Mutations in a nanobody designed against a Sphingomonas UrcA family protein

Target sequence: MLLMLQSAPPAPPPEEEILVLSRKMRLIEVDIKAPRRRGKLVLERCRVTNPTGRPELDAIPCEAARACMLDNPATRKQLSQCVEDKAQVRLDAVVAAWRTAA

Starting nanobody sequence: QVQLVESGGGSVQAGGSLRLSCAASGNISDNMLFGWFRQAPGKEREGVAALYVPFDREYYADSVKGRFTVSLDNAKNTVYLQMNSLKPEDTALYYCAARHAKFVFGPLFFDLYDYWGQGTQVTVSA

In silico complex, binder last:
Amino acid sequence: MLLMLQSAPPAPPPEEEILVLSRKMRLIEVDIKAPRRRGKLVLERCRVTNPTGRPELDAIPCEAARACMLDNPATRKQLSQCVEDKAQVRLDAVVAAWRTAA
Amino acid sequence: QVQLVESGGGSVQAGGSLRLSCAASGNISDNMLFGWFRQAPGKEREGVAALYVPFDREYYADSVKGRFTVSLDNAKNTVYLQMNSLKPEDTALYYCAARHAKFVFGPLFFDLYDYWGQGTQVTVSA
Repeated sequence: MLLMLQSAPPAPPPEEEILVLSRKMRLIEVDIKAPRRRGKLVLERCRVTNPTGRPELDAIPCEAARACMLDNPATRKQLSQCVEDKAQVRLDAVVAAWRTAA
Repeated sequence: QVQLVESGGGSVQAGGSLRLSCAASGNISDNMLFGWFRQAPGKEREGVAALYVPFDREYYADSVKGRFTVSLDNAKNTVYLQMNSLKPEDTALYYCAARHAKFVFGPLFFDLYDYWGQGTQVTVSA
């Protein structure tokens, strides 16, 4: 029984929980260390410190950070803005998928 | 595209209170992050407090927790910093800062903020 549930996608949260999780994501705290090494930013650490408990959400900030590094951002501000933009797109996609599955 | 004007600085004896104001104008969005920063002579600018307007989420440096309160008057687009139990080490030039933020990363990191006021001096005498 439990093994069968592990192989299926988890049930989407009800709409009330989606709103709570969306709020948690906008307040998510991320420990990012991106020092400049040889003239380029290097992503040395990215860790969510107040996870929502949903892996598909909690992965978003650091996946966004790693994706943003592919564009070789020149400053921490550029990296932060890129992460924010990509995180928003990914959050919207997760929420849309949940609402479609419900 | 956001203008910030601070006011309310001054001189006060230790233990006293001051309230700083930051009037924001221009292209204000629903996703504003406002920050208060300070810089004492010979020191780097440091984060003091921040307010993420969505959800009224407040952030404080450990050195000011329990003494300072950030708040917003939404109708006036004015952010306040109420400073109580002031100490001589709170003496600094205080800045209001802002940025548009869909997520809050580093609310007290000054280098992430886009818009800055000119600063208002706070002096706390022993």

The site combined two helical stretches of the target, around Arg23 to Leu27 and Arg76 to Leu91, with an extended segment running through Val30. The nanobody began with CDR1 and CDR2 beside the first stretch and CDR3 reaching across to the second. Residues are numbered sequentially along each chain, without an antibody numbering scheme. All structures and outcomes were computed, and none was measured. Each variant was made from the incumbent, the best design so far, and compared with it.

1. His100Asn/Gly106Phe, in CDR3, made predicted binding much stronger and became the incumbent. Gly106 had made no lasting contact, whereas the phenylalanine lay against target Val30, Ile32, Ser80 and Val83. Asn100 gave up the histidine's faint contact with target Glu84. Covering a largely nonpolar patch was the likelier source of the gain, although the mutations were not separated.

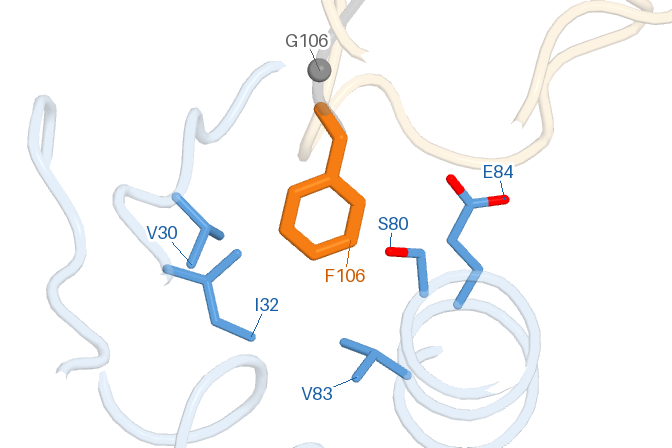
Gly106Phe beside target Val30, Ile32, Ser80 and Val83, with the old side chain gray, the new one orange and target residues blue. Each close-up shows one of several predicted models, with close polar atoms joined by dashes; the description keeps to bonds found in a majority of the models.

2. Phe105Arg underperformed badly in silico. The CDR3 phenylalanine had nestled among target Met25, Ile28, Val30, Pro61, Val83, Glu84 and Ala87, with a backbone hydrogen bond to Val30. The arginine variant could not be docked reliably, probably because this mostly hydrophobic pocket accommodated a charge poorly.

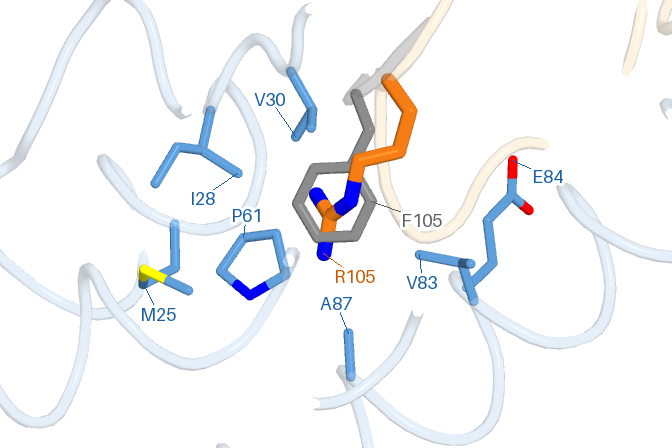
Phe105Arg with target Met25, Ile28, Val30, Pro61 and Val83.

3. Asn31Asp/Phe55Tyr/Phe103Ser left predicted binding essentially unchanged, and the incumbent stayed. In CDR1, Asp31 lost the hydrogen bond to target Arg26, while Tyr55 in CDR2 kept the phenylalanine's contacts. Ser103 in CDR3 exchanged broad packing, including target Met25, Ala87 and Leu91, for a hydrogen bond to Gln88. That large ring was apparently dispensable, at least in this combination.

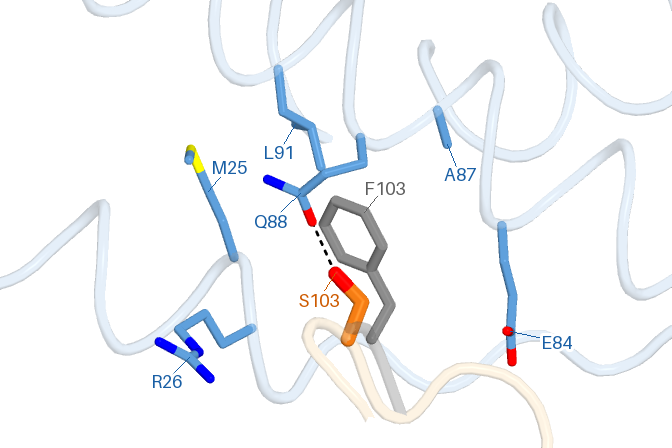
Phe103Ser with target Met25, Arg26, Ala87, Gln88 and Leu91.

4. With Phe55Arg, predicted binding was far weaker. The ring had rested on target Arg23, Arg26 and Leu27, and the variant had no dependable binding mode. A positive charge beside two arginines was plausibly repelled, and would have been a poor partner for the leucine.

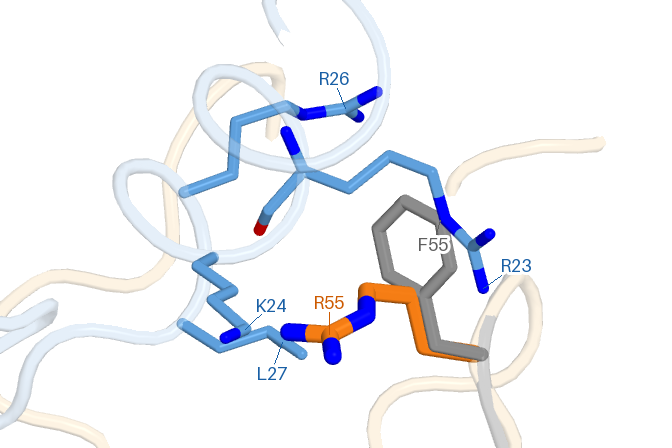
Phe55Arg, laid onto the earlier design's pose, with target Arg23, Lys24, Arg26 and Leu27.

5. Tyr52Phe/Phe103Ile fell far behind the incumbent in silico. Without its hydroxyl, CDR2 residue 52 lost a hydrogen bond to target Arg26, and Ile103 no longer reached target Met25, Glu84 or Leu91. Since serine had been tolerated at 103, lost bulk alone was an unconvincing explanation. Disturbance of CDR3 may have mattered more, as binder Phe105 and Phe106 lost their backbone bond and packing, respectively, with target Val30.

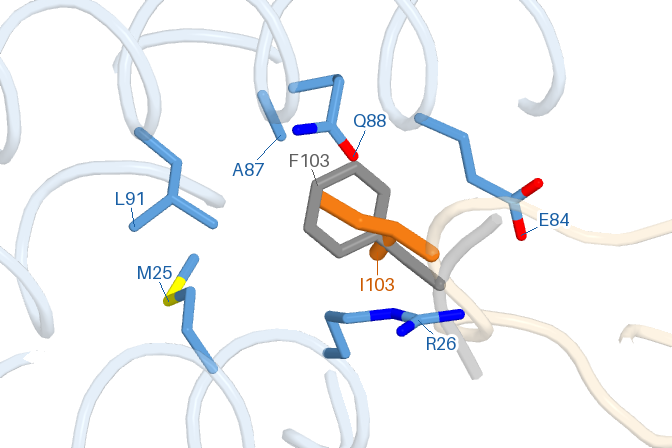
Phe103Ile with target Met25, Arg26, Ala87, Gln88 and Leu91.

6. Leu112Val, in CDR3, weakened predicted binding. The leucine had packed against target Ser80, which the shorter valine only grazed. Binder Phe106 also lost contact with target Val83, and binder Asp111 with target Lys77, suggesting that the loop sat less snugly in this background.

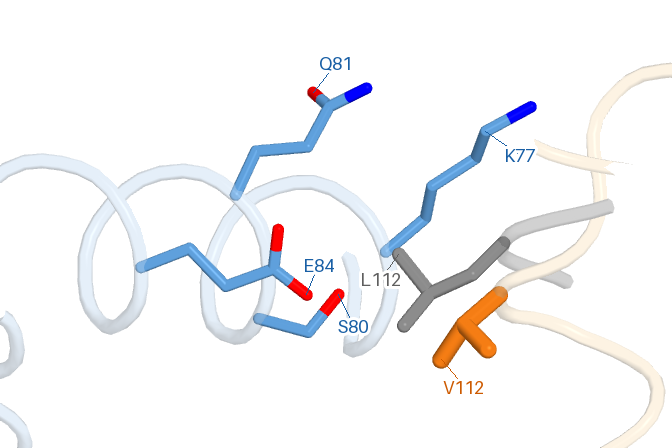
Leu112Val with target Lys77, Ser80, Gln81 and Glu84.

7. Phe55Trp/Phe105Trp gave much weaker predicted binding. Trp105 retained part of the pocket but lost target Val30, Pro61 and Val83. Trp55 left the Leu27 region of the target for Ile32, Arg76 and Ser80, implying a substantially different arrangement. One or both indoles may have been too large for the original fit.

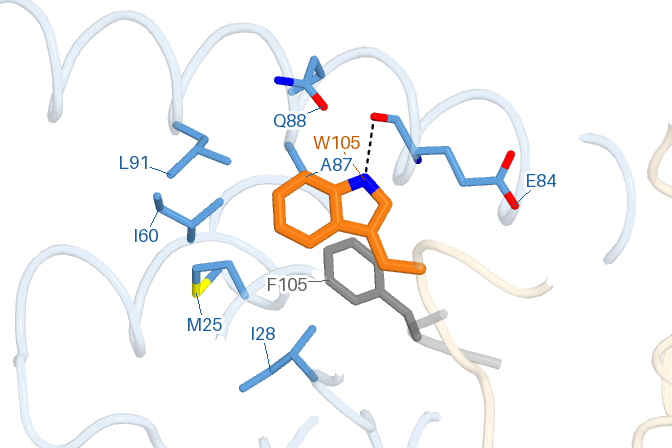
Phe105Trp with target Met25, Ile28, Glu84 and Ala87.

8. Phe55Ile outperformed the incumbent by a wide margin in silico and replaced it. Isoleucine kept the hydrophobic contact with target Leu27 but no longer touched Arg23 or Arg26, and binder Asn31 and Tyr52 lost their hydrogen bonds to target Arg26. These losses did not explain the gain, but suggested that neither bond was essential.

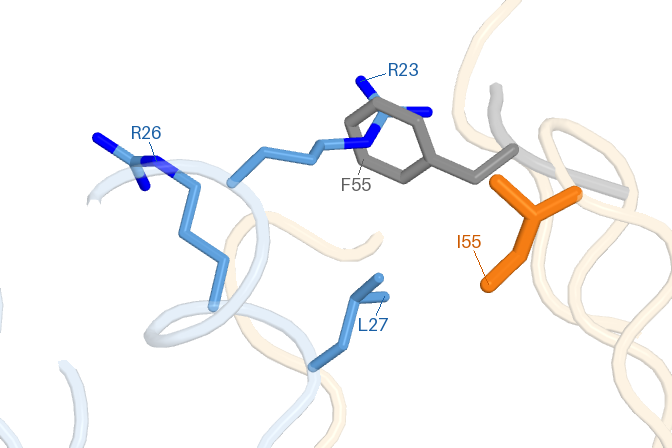
Phe55Ile with target Arg23, Arg26 and Leu27.

9. Asn100Thr/Lys102Leu/Leu112Val, all in CDR3, sharply weakened predicted binding. Thr100 merely brushed target Glu84, the backbone bond of residue 102 moved from target Arg26 to Glu84, and Val112 met target Arg76 instead of Ser80. The whole pose shifted, and new salt bridges to target Glu29 and Lys77 evidently did not compensate. No single mutation could be blamed.

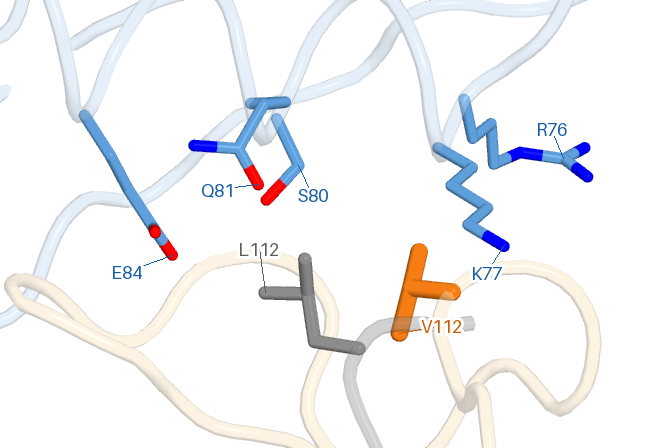
Leu112Val with target Arg76, Lys77, Ser80 and Glu84.

10. Val104Pro/Leu112Val also underperformed heavily in silico. Val104, in CDR3, had formed a main-chain hydrogen bond with target Arg26, whereas proline only packed there, and binder Lys102 lost its bond to the same residue. Val112 still contacted target Ser80 and added Arg76. Proline lacks an amide hydrogen and restricts the backbone, which could have disrupted the pairing.

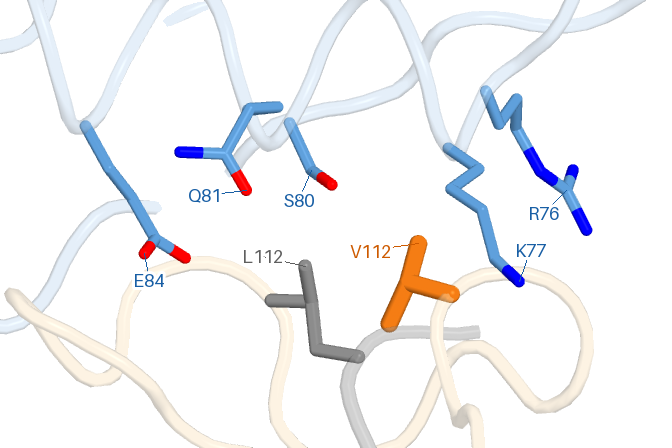
Leu112Val with target Arg76, Lys77, Ser80 and Gln81.

11. Lys102Leu alone made predicted binding much weaker. Lysine had hydrogen-bonded to target Arg26 through the backbone, and no reliable pose emerged with leucine. A backbone bond does not itself explain a side-chain preference, but lysine may have better suited the polar surroundings, which included target Asp85.

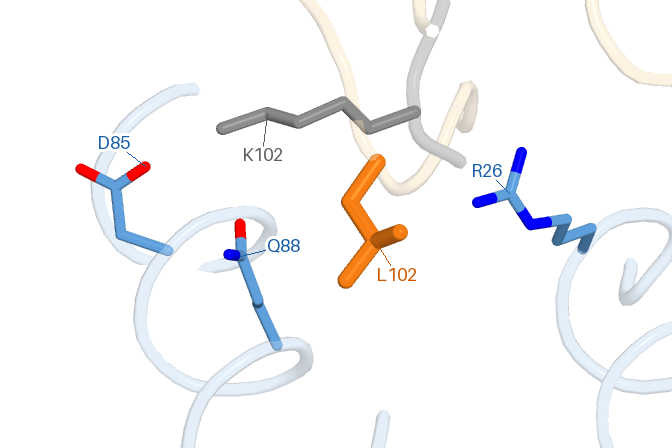
Lys102Leu with target Arg26, Asp85 and Gln88.

12. Predicted binding was weaker for Ile55Phe/Val104Pro/Asp111Glu. Phe55 regained target Arg23 and Arg26, but Pro104 again removed the main-chain bond to Arg26. Glu111, in CDR3, traded the salt bridge with target Arg76 for a backbone bond to Lys77. Reversing the earlier isoleucine gain and introducing proline could both have contributed.

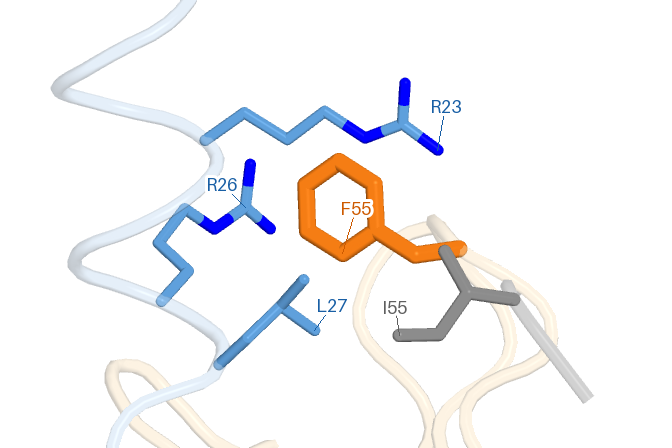
Ile55Phe with target Arg23, Arg26 and Leu27.

13. Val104Asp/Pro107Tyr/Leu112His performed far below the incumbent in silico. Asp104 preserved the main-chain bond to target Arg26, and His112 added hydrogen bonds to target Lys77 and Ser80. However, Tyr107 lost the proline's packing on target Glu29, and binder Phe105 lost target Met25 and its bond to Val30. The added polar contacts seemingly could not offset a displaced CDR3 core.

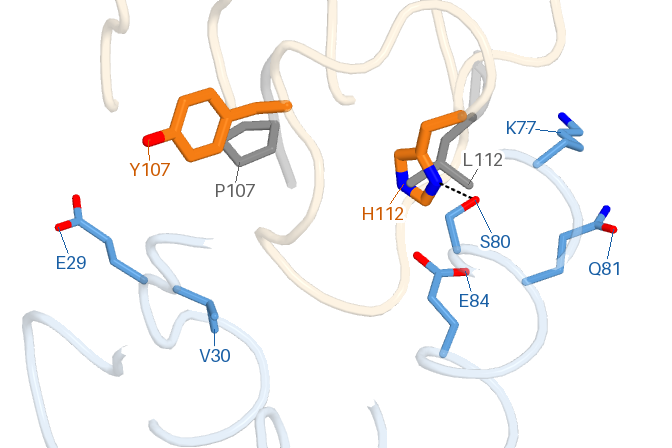
Leu112His and Pro107Tyr with target Glu29, Val30, Lys77 and Ser80.

14. Lys102Leu/Val104Pro led to a large drop in predicted binding. Both backbone bonds to target Arg26 disappeared, leaving Leu102 in marginal contact with that residue and Pro104 with target Glu84. Binder Phe103 also came away from target Arg26, consistent with this segment of CDR3 losing its anchorage.

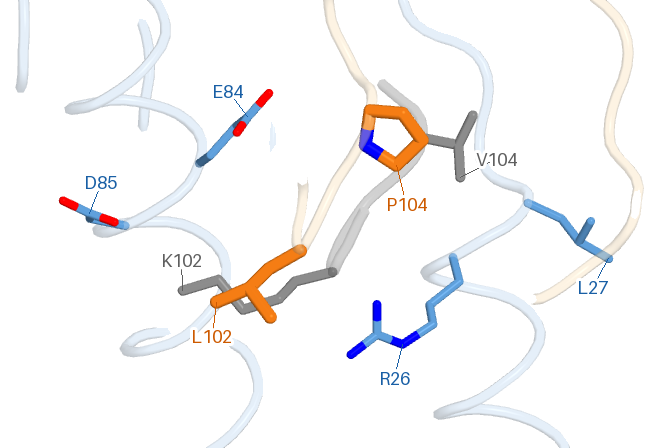
Val104Pro and Lys102Leu with target Arg26, Leu27, Glu84 and Asp85.

15. Arg99Leu/Phe106His underperformed severely in silico. CDR3 Arg99 had formed a salt bridge with target Glu84, and Phe106 had covered target Val30, Ile32, Ser80 and Val83. The model could not place the variant with confidence. Removing the charge pair or putting a polar ring on the nonpolar patch might each have been responsible.

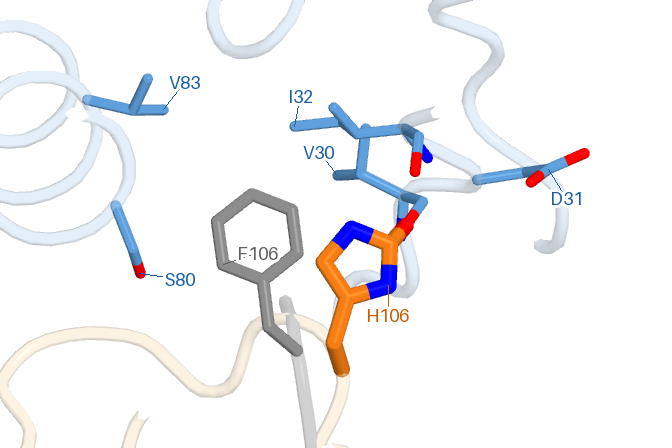
Phe106His with target Val30, Ile32, Ser80 and Val83.

16. Ile55Tyr/Leu108Trp/Leu112Val strengthened predicted binding and became the incumbent. Tyr55 packed on target Arg23 as well as Leu27. In CDR3, Trp108 hydrogen-bonded to target Glu29, presumably through its indole nitrogen, where leucine had made no lasting contact. Val112 kept target Ser80, and binder Lys102 gained a salt bridge with target Asp85. Valine at 112 had been unfavorable alone, so its effect was perhaps outweighed or dependent on context.

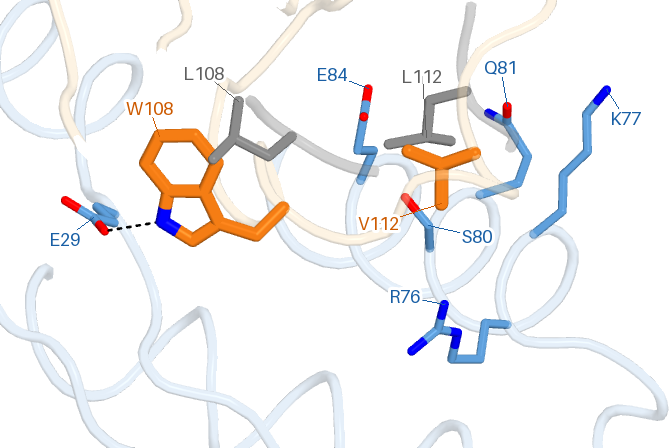
Leu112Val and Leu108Trp with target Glu29, Arg76, Lys77 and Ser80.

17. Under Phe109Ile/Asp111Phe, predicted binding was much weaker. CDR3 Phe109 had lain against target Ile32 and Arg76, whereas isoleucine scarcely reached Ile32. Phe111 packed on target Arg76 and Lys77 but could not form the aspartate's salt bridge with Arg76. Lost coverage and lost charge pairing probably both counted.

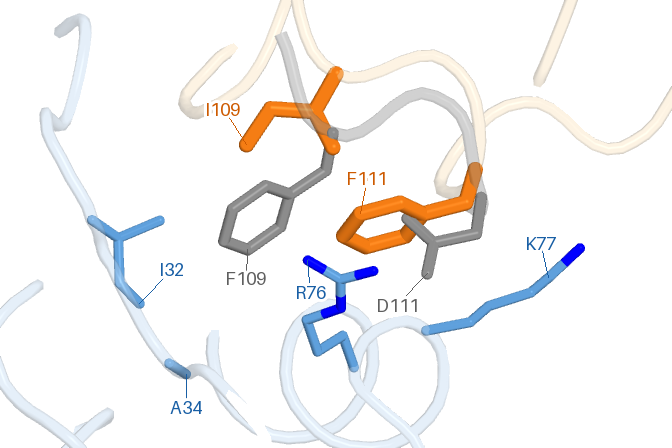
Asp111Phe and Phe109Ile with target Ile32, Ala34, Arg76 and Lys77.

18. Asp111Glu made no appreciable difference in silico, and the incumbent was retained. Glutamate preserved both the packing and the salt bridge with target Arg76, although binder Lys102 lost its bonds to target Glu84 and Asp85. Charge appeared to matter more than length at 111.

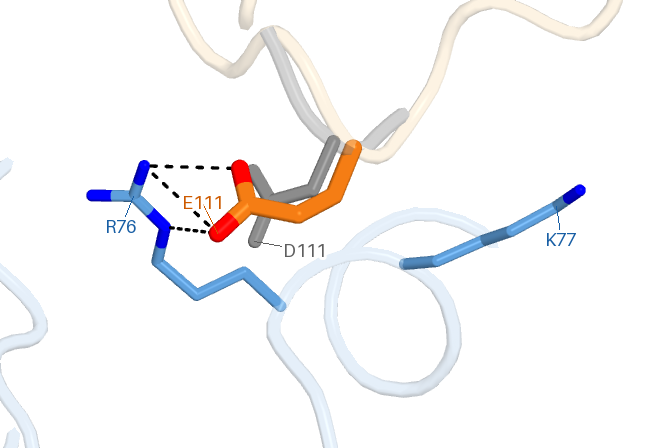
Asp111Glu with target Arg76 and Lys77.

Variant 16 was the best design overall, with a confidently modelled interface and far stronger predicted binding than the start. Relative to that sequence, it carried Phe55Tyr/His100Asn/Gly106Phe/Leu108Trp/Leu112Val.

Final nanobody sequence: QVQLVESGGGSVQAGGSLRLSCAASGNISDNMLFGWFRQAPGKEREGVAALYVPYDREYYADSVKGRFTVSLDNAKNTVYLQMNSLKPEDTALYYCAARNAKFVFFPWFFDVYDYWGQGTQVTVSA

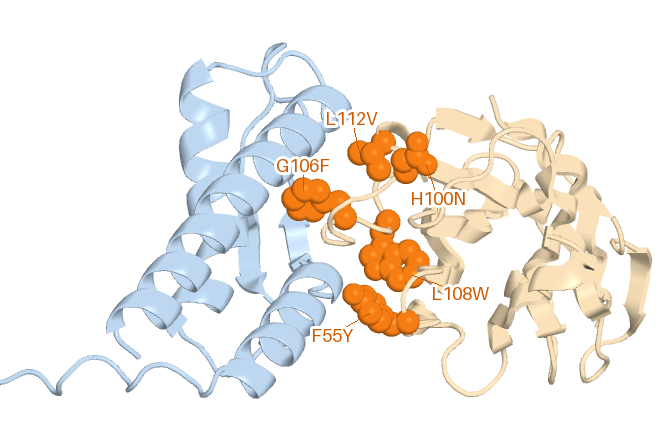
The final complex, with the target pale blue, the nanobody pale orange and side chains differing from the start as orange spheres.

Taken together, the predictions favored a hydrophobic CDR3 core, with binder Phe105 in the pocket lined by target Met25, Ile28, Val30 and Val83, Phe106 over target Val30 and Ile32, and Phe109 against target Ile32 and Arg76. Backbone bonds from binder residues 102, 104 and 105 to the target's Arg26 to Val30 segment accompanied this packing. Around it, the favored design paired binder Arg99 with target Glu84, Lys102 with target Asp85, and an acidic residue at 111 with target Arg76. Binder position 55 suited an uncharged side chain, such as isoleucine or tyrosine, on target Leu27, and Trp108 offered a donor to target Glu29, though its contribution was never isolated.

The clearest predicted liabilities were arginine at binder position 55 or 105 and leucine at 102. Proline at 104, paired tryptophans at 55 and 105, histidine at 106 and loss of the acid at 111 were also disfavored, but only ever in combinations. Extra polar contacts did not rescue variants in which the CDR3 core had slipped.